The target is a PepSY domain-containing protein from Actinomycetota.

Target sequence: MDEDHIREHAEKHGKATVAGDLKTAGSDLTPEAVDQAPEVMKAMPRELTGSEVTRVEKDGDAYVAIIEYSGDGAETKVASKWEEREGRHRIVDLRVL

Starting antibody Fv, with heavy and light chains each numbered sequentially: VH: QVQLVQSGAEVKKPGSSVKVSCKASGGSVSSRKISWVRQAPGQGLEWMGWIFINSGITNYAQKFQGRVIITADESSNTAYMELNSLKSEDTAVYYCAKYQYITRRIGGGYTYKLEVIWGQGTMVTVSS VL: DIVLTQTPLSLPVSLGDQASISCRSSQSVDPDDPFNKLHWYLQKPGQSPKLLIYKISNRASGVPDRFSGSGSGTDFTLKISRVEAEDLGVYFCSQIDLQPEVTFGAGTKLELK

A model of the two together, with the target as the first chain:
Amino acid sequence: MDEDHIREHAEKHGKATVAGDLKTAGSDLTPEAVDQAPEVMKAMPRELTGSEVTRVEKDGDAYVAIIEYSGDGAETKVASKWEEREGRHRIVDLRVL
Amino acid sequence: QVQLVQSGAEVKKPGSSVKVSCKASGGSVSSRKISWVRQAPGQGLEWMGWIFINSGITNYAQKFQGRVIITADESSNTAYMELNSLKSEDTAVYYCAKYQYITRRIGGGYTYKLEVIWGQGTMVTVSS
Amino acid sequence: DIVLTQTPLSLPVSLGDQASISCRSSQSVDPDDPFNKLHWYLQKPGQSPKLLIYKISNRASGVPDRFSGSGSGTDFTLKISRVEAEDLGVYFCSQIDLQPEVTFGAGTKLELK
């Protein structure tokens, strides 16, 4: 697992979220991160128009990718924490910044 | 090991408000979401809303929109539910609950077990 | 909004009987949708509810294997293979969605004949 692969995956996750593709976006989340999704969605613009991964940082054995969501003239930054789980990258924690 | 302890029973007059507290204590808690559920005597369970203690972000059931206010104090790990303009129909036991998944690594895989911790309930009686 | 319909509302049994409780949802539960989940609770008199089954068929910690959950689409079932005295009480199904609302069924009272 390296920074470039996490950045690429986080970009795909953001695009799926903007498109409303909950199956694809949700497949990246562990069950405990799924329980955090309502907090994130409530804090975001209602009509998303774009997303951008603005930063990826290593955090121990994990990576934190900052995803900036835009829509309705507003922007919301979300910290996504990614870990390797059973041979794939999964989001284990979500935080609104 | 996590416990949710609620404030004591209350008797209220119609038109007044009640504020019930729910303090999370004990153990390490991975989820900060607290839900509020009520149960009128002899009736079923009715979800009122939830709060994330860390951010203060809430969502309310449509039935309670405009009457319920759920707040939190992160420093004391306490959530509050305030219900305004009380009617006799609001007589119920009010519960807080905490829903969380516990991740365990077993062999080469992961398991995700749901745990739900309920407060002891707070009886609120609304009578003239 | 999701509506959950439980049947029966009252289920008289003798100890040792098999019991079956139904929950029908107005919104299908897609197993590939991580946000829409269906759970079962037991509430004994004077107690808070307790989680029995989560995500249709997974037993919560400490729940005996005589309890099983099954179902797909809109139709879900909780079964008790041999009813014991501690199983008496009211059973609720519950569905959570992403909006996020939590819905409970009206409950099924499991009681002695």

All structures and mutation effects here come from computer prediction, not from measurement.

## Candidate 1: heavy V29I

What follows from lengthening a CDR-H1 valine with heavy V29I? Predicted binding is reduced. Neither side chain steadily touches the target, so the effect is probably indirect. Heavy Ser55 gains packing against target Glu39, but hydrogen bonds from heavy Asn54 to Glu39 and heavy Asn59 to target Lys42 disappear.

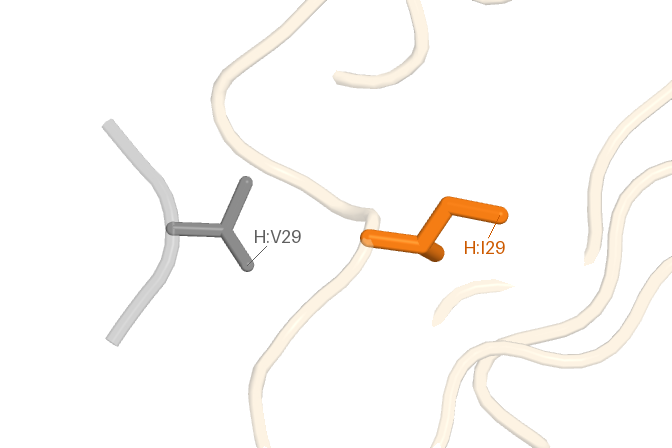
Heavy V29I, with the old binder overlaid on the new pose and no target residue near enough to draw; close-ups show old side chains gray, new ones orange and target residues blue. Each close-up shows one of several predicted models, with close polar atoms joined by dashes; the text goes by what most predictions agree on, which may be fewer bonds.

## Candidate 2: heavy Y110M

How does heavy Y110M fare in CDR-H3? Computed binding goes down sharply. Methionine, like tyrosine, lies against target Arg85 and Glu86 and keeps a backbone hydrogen bond to Glu86. These contacts do not explain the drop, though a flat ring may fit here better than a flexible chain.

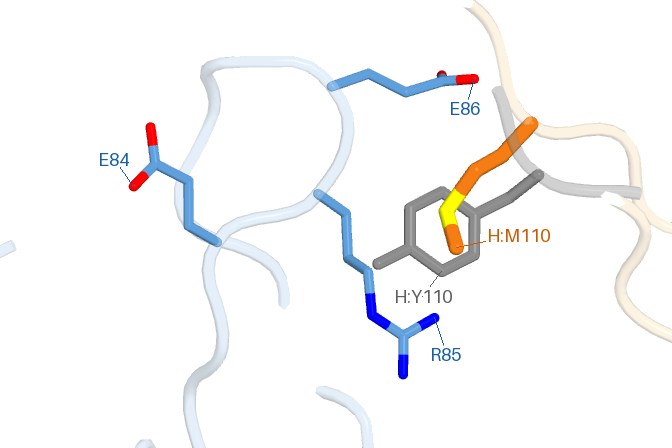
Heavy Y110M beside target Glu84, Arg85 and Glu86.

## Candidate 3: heavy G109R

What about the neighboring mutation, heavy G109R? It brings a predicted gain and becomes the current lead. Both glycine and arginine only graze target Glu86. A positive charge may suit this acidic neighbor, but no salt bridge appears to support that inference.

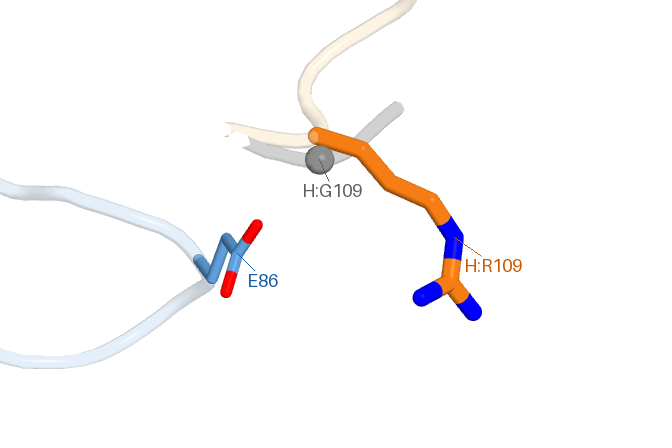
Heavy G109R near target Glu86.

## Candidate 4: heavy Y101S

What does shrinking a CDR-H3 side chain with heavy Y101S do? The candidate is much less likely to bind, by the model. Serine still contacts target Pro31 and Glu32, and adds backbone and side-chain hydrogen bonds to target Asp35. These apparently cannot replace the ring's broad surface. A salt bridge that the current lead makes between heavy Arg32 and target Glu39 also vanishes.

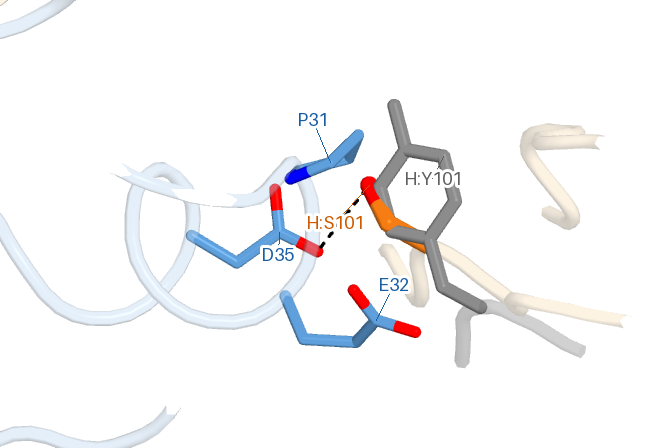
Heavy Y101S with target Pro31, Glu32 and Asp35.

## Candidate 5: heavy S55T

Does one extra methyl group in CDR-H2, from heavy S55T, matter? Predicted binding is reduced. Threonine preserves serine's hydrogen bond to target Glu39 and adds packing against it. The contacts offer no clear cause, although branching could strain the loop.

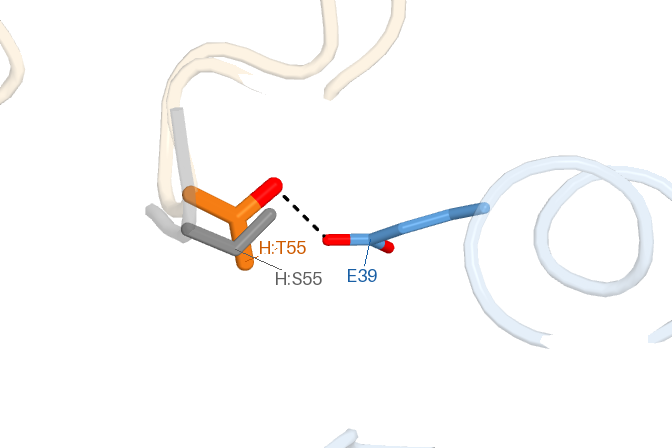
Heavy S55T next to target Glu39.

## Candidate 6: light Q99L

What happens when light Q99L makes CDR-L3 more hydrophobic? Computed binding goes up, and this mutation joins heavy G109R in the current lead. Neither glutamine nor leucine holds a steady target contact here, but heavy Phe52 now rests against target Pro38. Leucine may help by settling the neighboring loops.

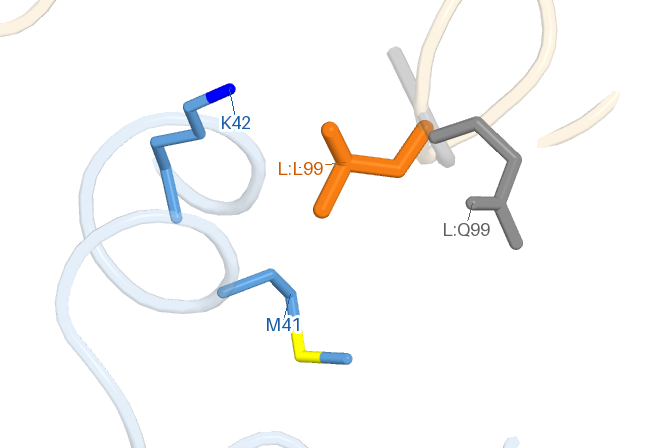
Light Q99L near target Met41 and Lys42.

## Candidate 7: heavy Y101S

How does heavy Y101S behave with light Q99L present? Again there is a predicted loss, though a smaller one. Tyrosine now covers target Asp35 as well as Pro31 and Glu32. Serine keeps the latter two contacts and hydrogen-bonds to Asp35, while heavy Thr103 gains a backbone hydrogen bond to Glu32. However, light Lys37 loses its salt bridge to Asp35, and heavy Arg32 leaves the target's Leu94 backbone and Arg95. Extra hydrogen bonds again seem a poor trade for the ring.

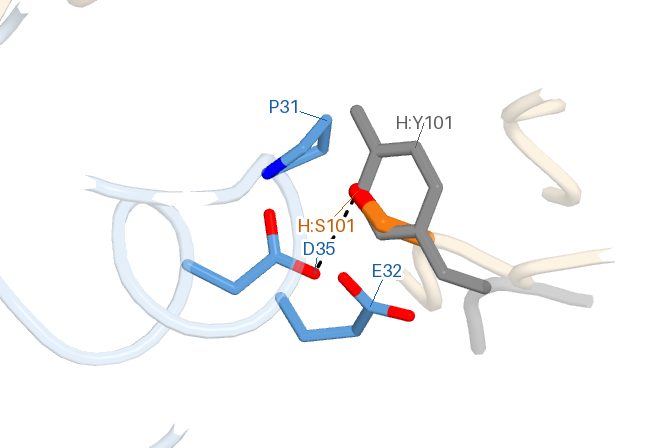
Heavy Y101S among target Pro31, Glu32 and Asp35.

## Candidate 8: heavy N59W

What comes of adding bulk to CDR-H2 with heavy N59W? The result is a large predicted loss. Asparagine's hydrogen bond to target Lys42 gives way to tryptophan packing, and the heavy Thr58 backbone bonds to the lysine instead. Heavy Phe52 loses target Pro38, heavy Asn54 its bond to target Glu39, and light Phe35 its contact with target Leu29, suggesting a wider shift in fit.

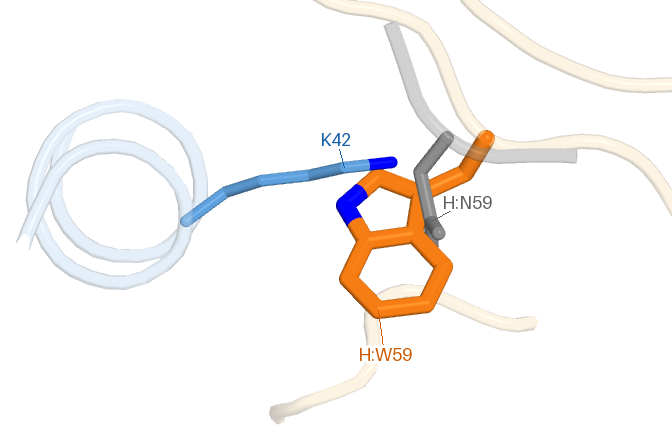
Heavy N59W beside target Lys42.

## Candidate 9: heavy F52H

How does swapping rings in CDR-H2 with heavy F52H turn out? Predicted binding is greatly reduced. Phenylalanine sits against Gln36, Pro38 and Glu39 of a target helix, and the smaller, more polar histidine may cover that surface poorly. The candidate cannot be placed reliably, so its contacts are unknown.

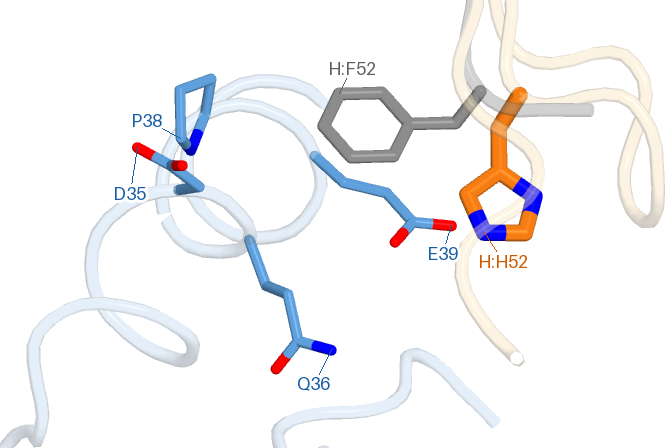
Heavy F52H, overlaid on the earlier design's pose, with target Asp35, Gln36, Pro38 and Glu39.

## Candidate 10: heavy Y112R

What is the effect of charging CDR-H3 with heavy Y112R? Computed binding goes down steeply. Tyrosine spans target Thr30, Pro31 and Glu32 and hydrogen-bonds to target Arg85. Arginine packs only against Glu32, forming a salt bridge, and probably repels nearby Arg85. Heavy Tyr99 and Tyr101 gain contacts with target Asp35, but heavy Thr103 loses its bond to Glu32, and heavy Tyr110 its Arg85 packing and backbone bond to target Glu86.

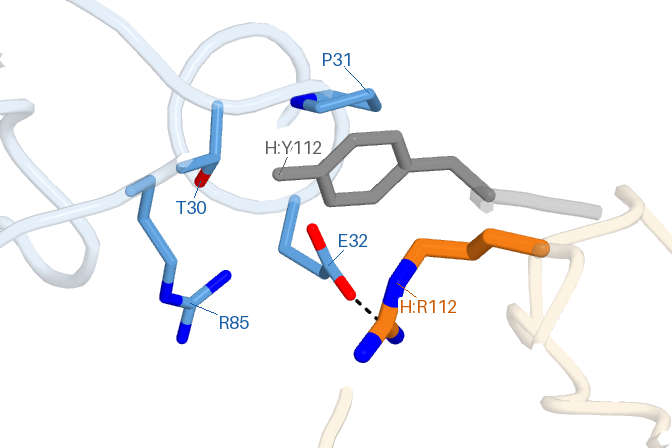
Heavy Y112R with target Thr30, Pro31, Glu32 and Arg85.

## Candidate 11: heavy N59T

And a small polar replacement, heavy N59T? By the model, this candidate is far less likely to bind. Threonine still hydrogen-bonds to target Lys42, as the heavy Thr58 backbone now does, and light Pro34 reaches target Val34. Yet heavy Arg32 leaves target Leu94 and Arg95, and, as with tryptophan, heavy Asn54 releases target Glu39. Asparagine's particular geometry may keep CDR-H2 aligned.

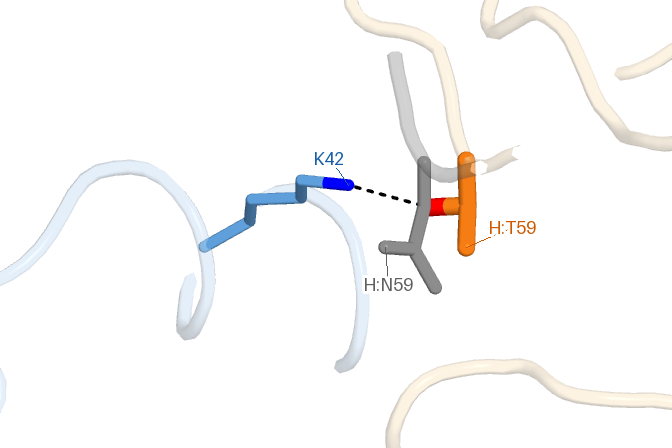
Heavy N59T next to target Lys42.

## Candidate 12: heavy F52I

How does an aliphatic side chain do in heavy F52I? It gives a large predicted loss. No trustworthy pose emerges to compare with phenylalanine's packing on target Gln36, Pro38 and Glu39. Hydrophobicity alone appears insufficient here.

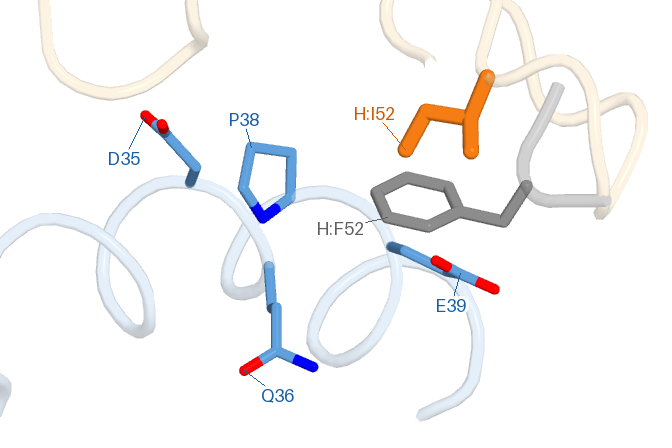
Heavy F52I with target Asp35, Gln36, Pro38 and Glu39.

## Candidate 13: heavy F52N

Where does an amide at that position, heavy F52N, leave things? Predicted binding is again greatly reduced. Asparagine touches and hydrogen-bonds to target Glu39 but gives up Gln36 and Pro38. Heavy Lys33 and Trp50 pick up contacts, while heavy Asn54 loses Glu39 and heavy Arg32 leaves target Leu94 and Arg95. All three replacements suggest a need for a large, nonpolar ring.

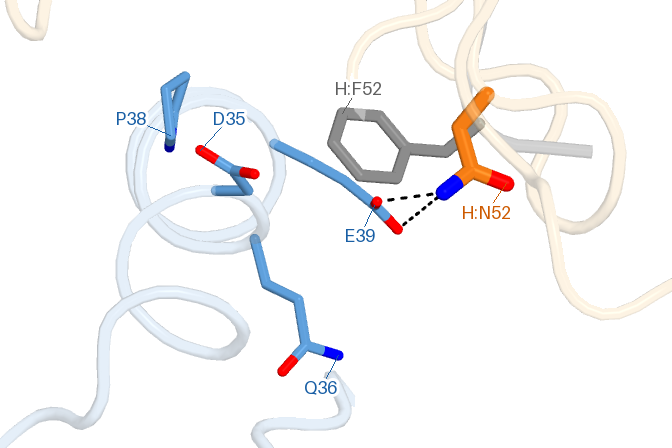
Heavy F52N beside target Asp35, Gln36, Pro38 and Glu39.

## Candidate 14: heavy Y110L

What does heavy Y110L do in CDR-H3? Computed binding goes down. Leucine still touches target Glu86 but loses the backbone hydrogen bond and the packing against target Arg85; light Phe35 also slips off target Leu29. Methionine kept those local contacts and still fell short, so the tyrosine side chain itself probably matters.

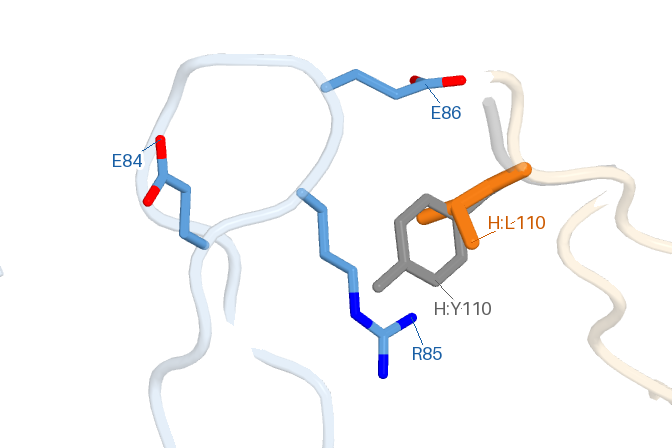
Heavy Y110L near target Glu84, Arg85 and Glu86.

## Candidate 15: light P100G

What results from loosening CDR-L3 with light P100G? Predicted binding is improved, and the mutation is kept. Proline lay against target Pro38 in the starting design but has no steady contact in the current lead, and glycine merely brushes Pro38. Direct contacts explain little; a freer backbone may let the loop settle.

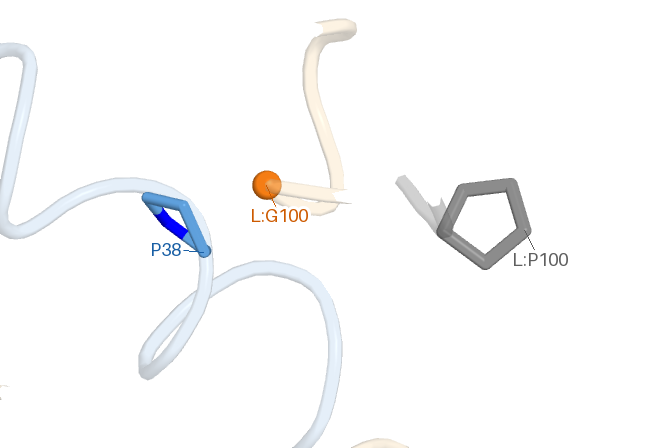
Light P100G near target Pro38, with the old binder overlaid on the new pose.

## The resulting design

The best design carries heavy G109R + light Q99L + light P100G. By the model, it is far more likely to bind than the start, and its interface is confidently predicted.

Final sequence: VH: QVQLVQSGAEVKKPGSSVKVSCKASGGSVSSRKISWVRQAPGQGLEWMGWIFINSGITNYAQKFQGRVIITADESSNTAYMELNSLKSEDTAVYYCAKYQYITRRIGGRYTYKLEVIWGQGTMVTVSS VL: DIVLTQTPLSLPVSLGDQASISCRSSQSVDPDDPFNKLHWYLQKPGQSPKLLIYKISNRASGVPDRFSGSGSGTDFTLKISRVEAEDLGVYFCSQIDLLGEVTFGAGTKLELK

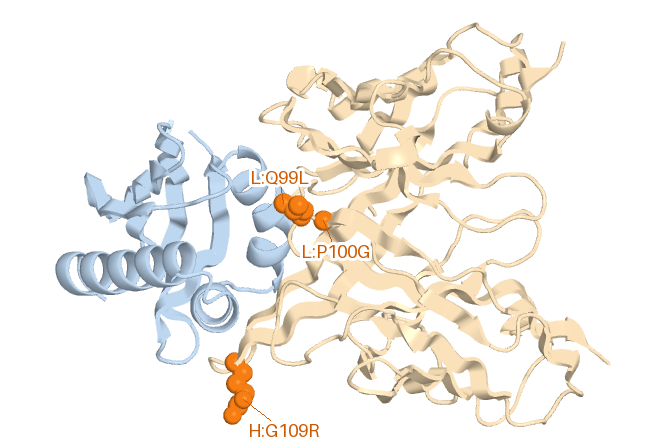
The final complex, with the target pale blue, the binder pale orange and side chains that differ from the start as orange spheres.

## What this target wants

The predictions favor aromatic rings at the main contacts: heavy Phe52 on target Gln36, Pro38 and Glu39; heavy Tyr101 and Tyr112 around target Pro31 and Glu32; and heavy Tyr110 against target Arg85 and Glu86. They also favor small polar partners, with heavy Asn54 and Ser55 bonding to target Glu39, and heavy Asn59 to target Lys42.

Light Phe35, Leu98 and Leu99 together cover a hydrophobic patch including target Leu22 and Met41, while heavy Arg32 and light Asp30 form salt bridges with target Asp93 and Lys23, respectively. Of these, only position 99 was varied.

The predicted gains come from the margins: arginine at heavy 109, leucine at light 99 and glycine at light 100. The predictions argue against trading the rings for polar or aliphatic side chains, putting positive charge at heavy 112 beside target Arg85, or assuming that modest swaps at heavy 29, 55 and 59 are harmless.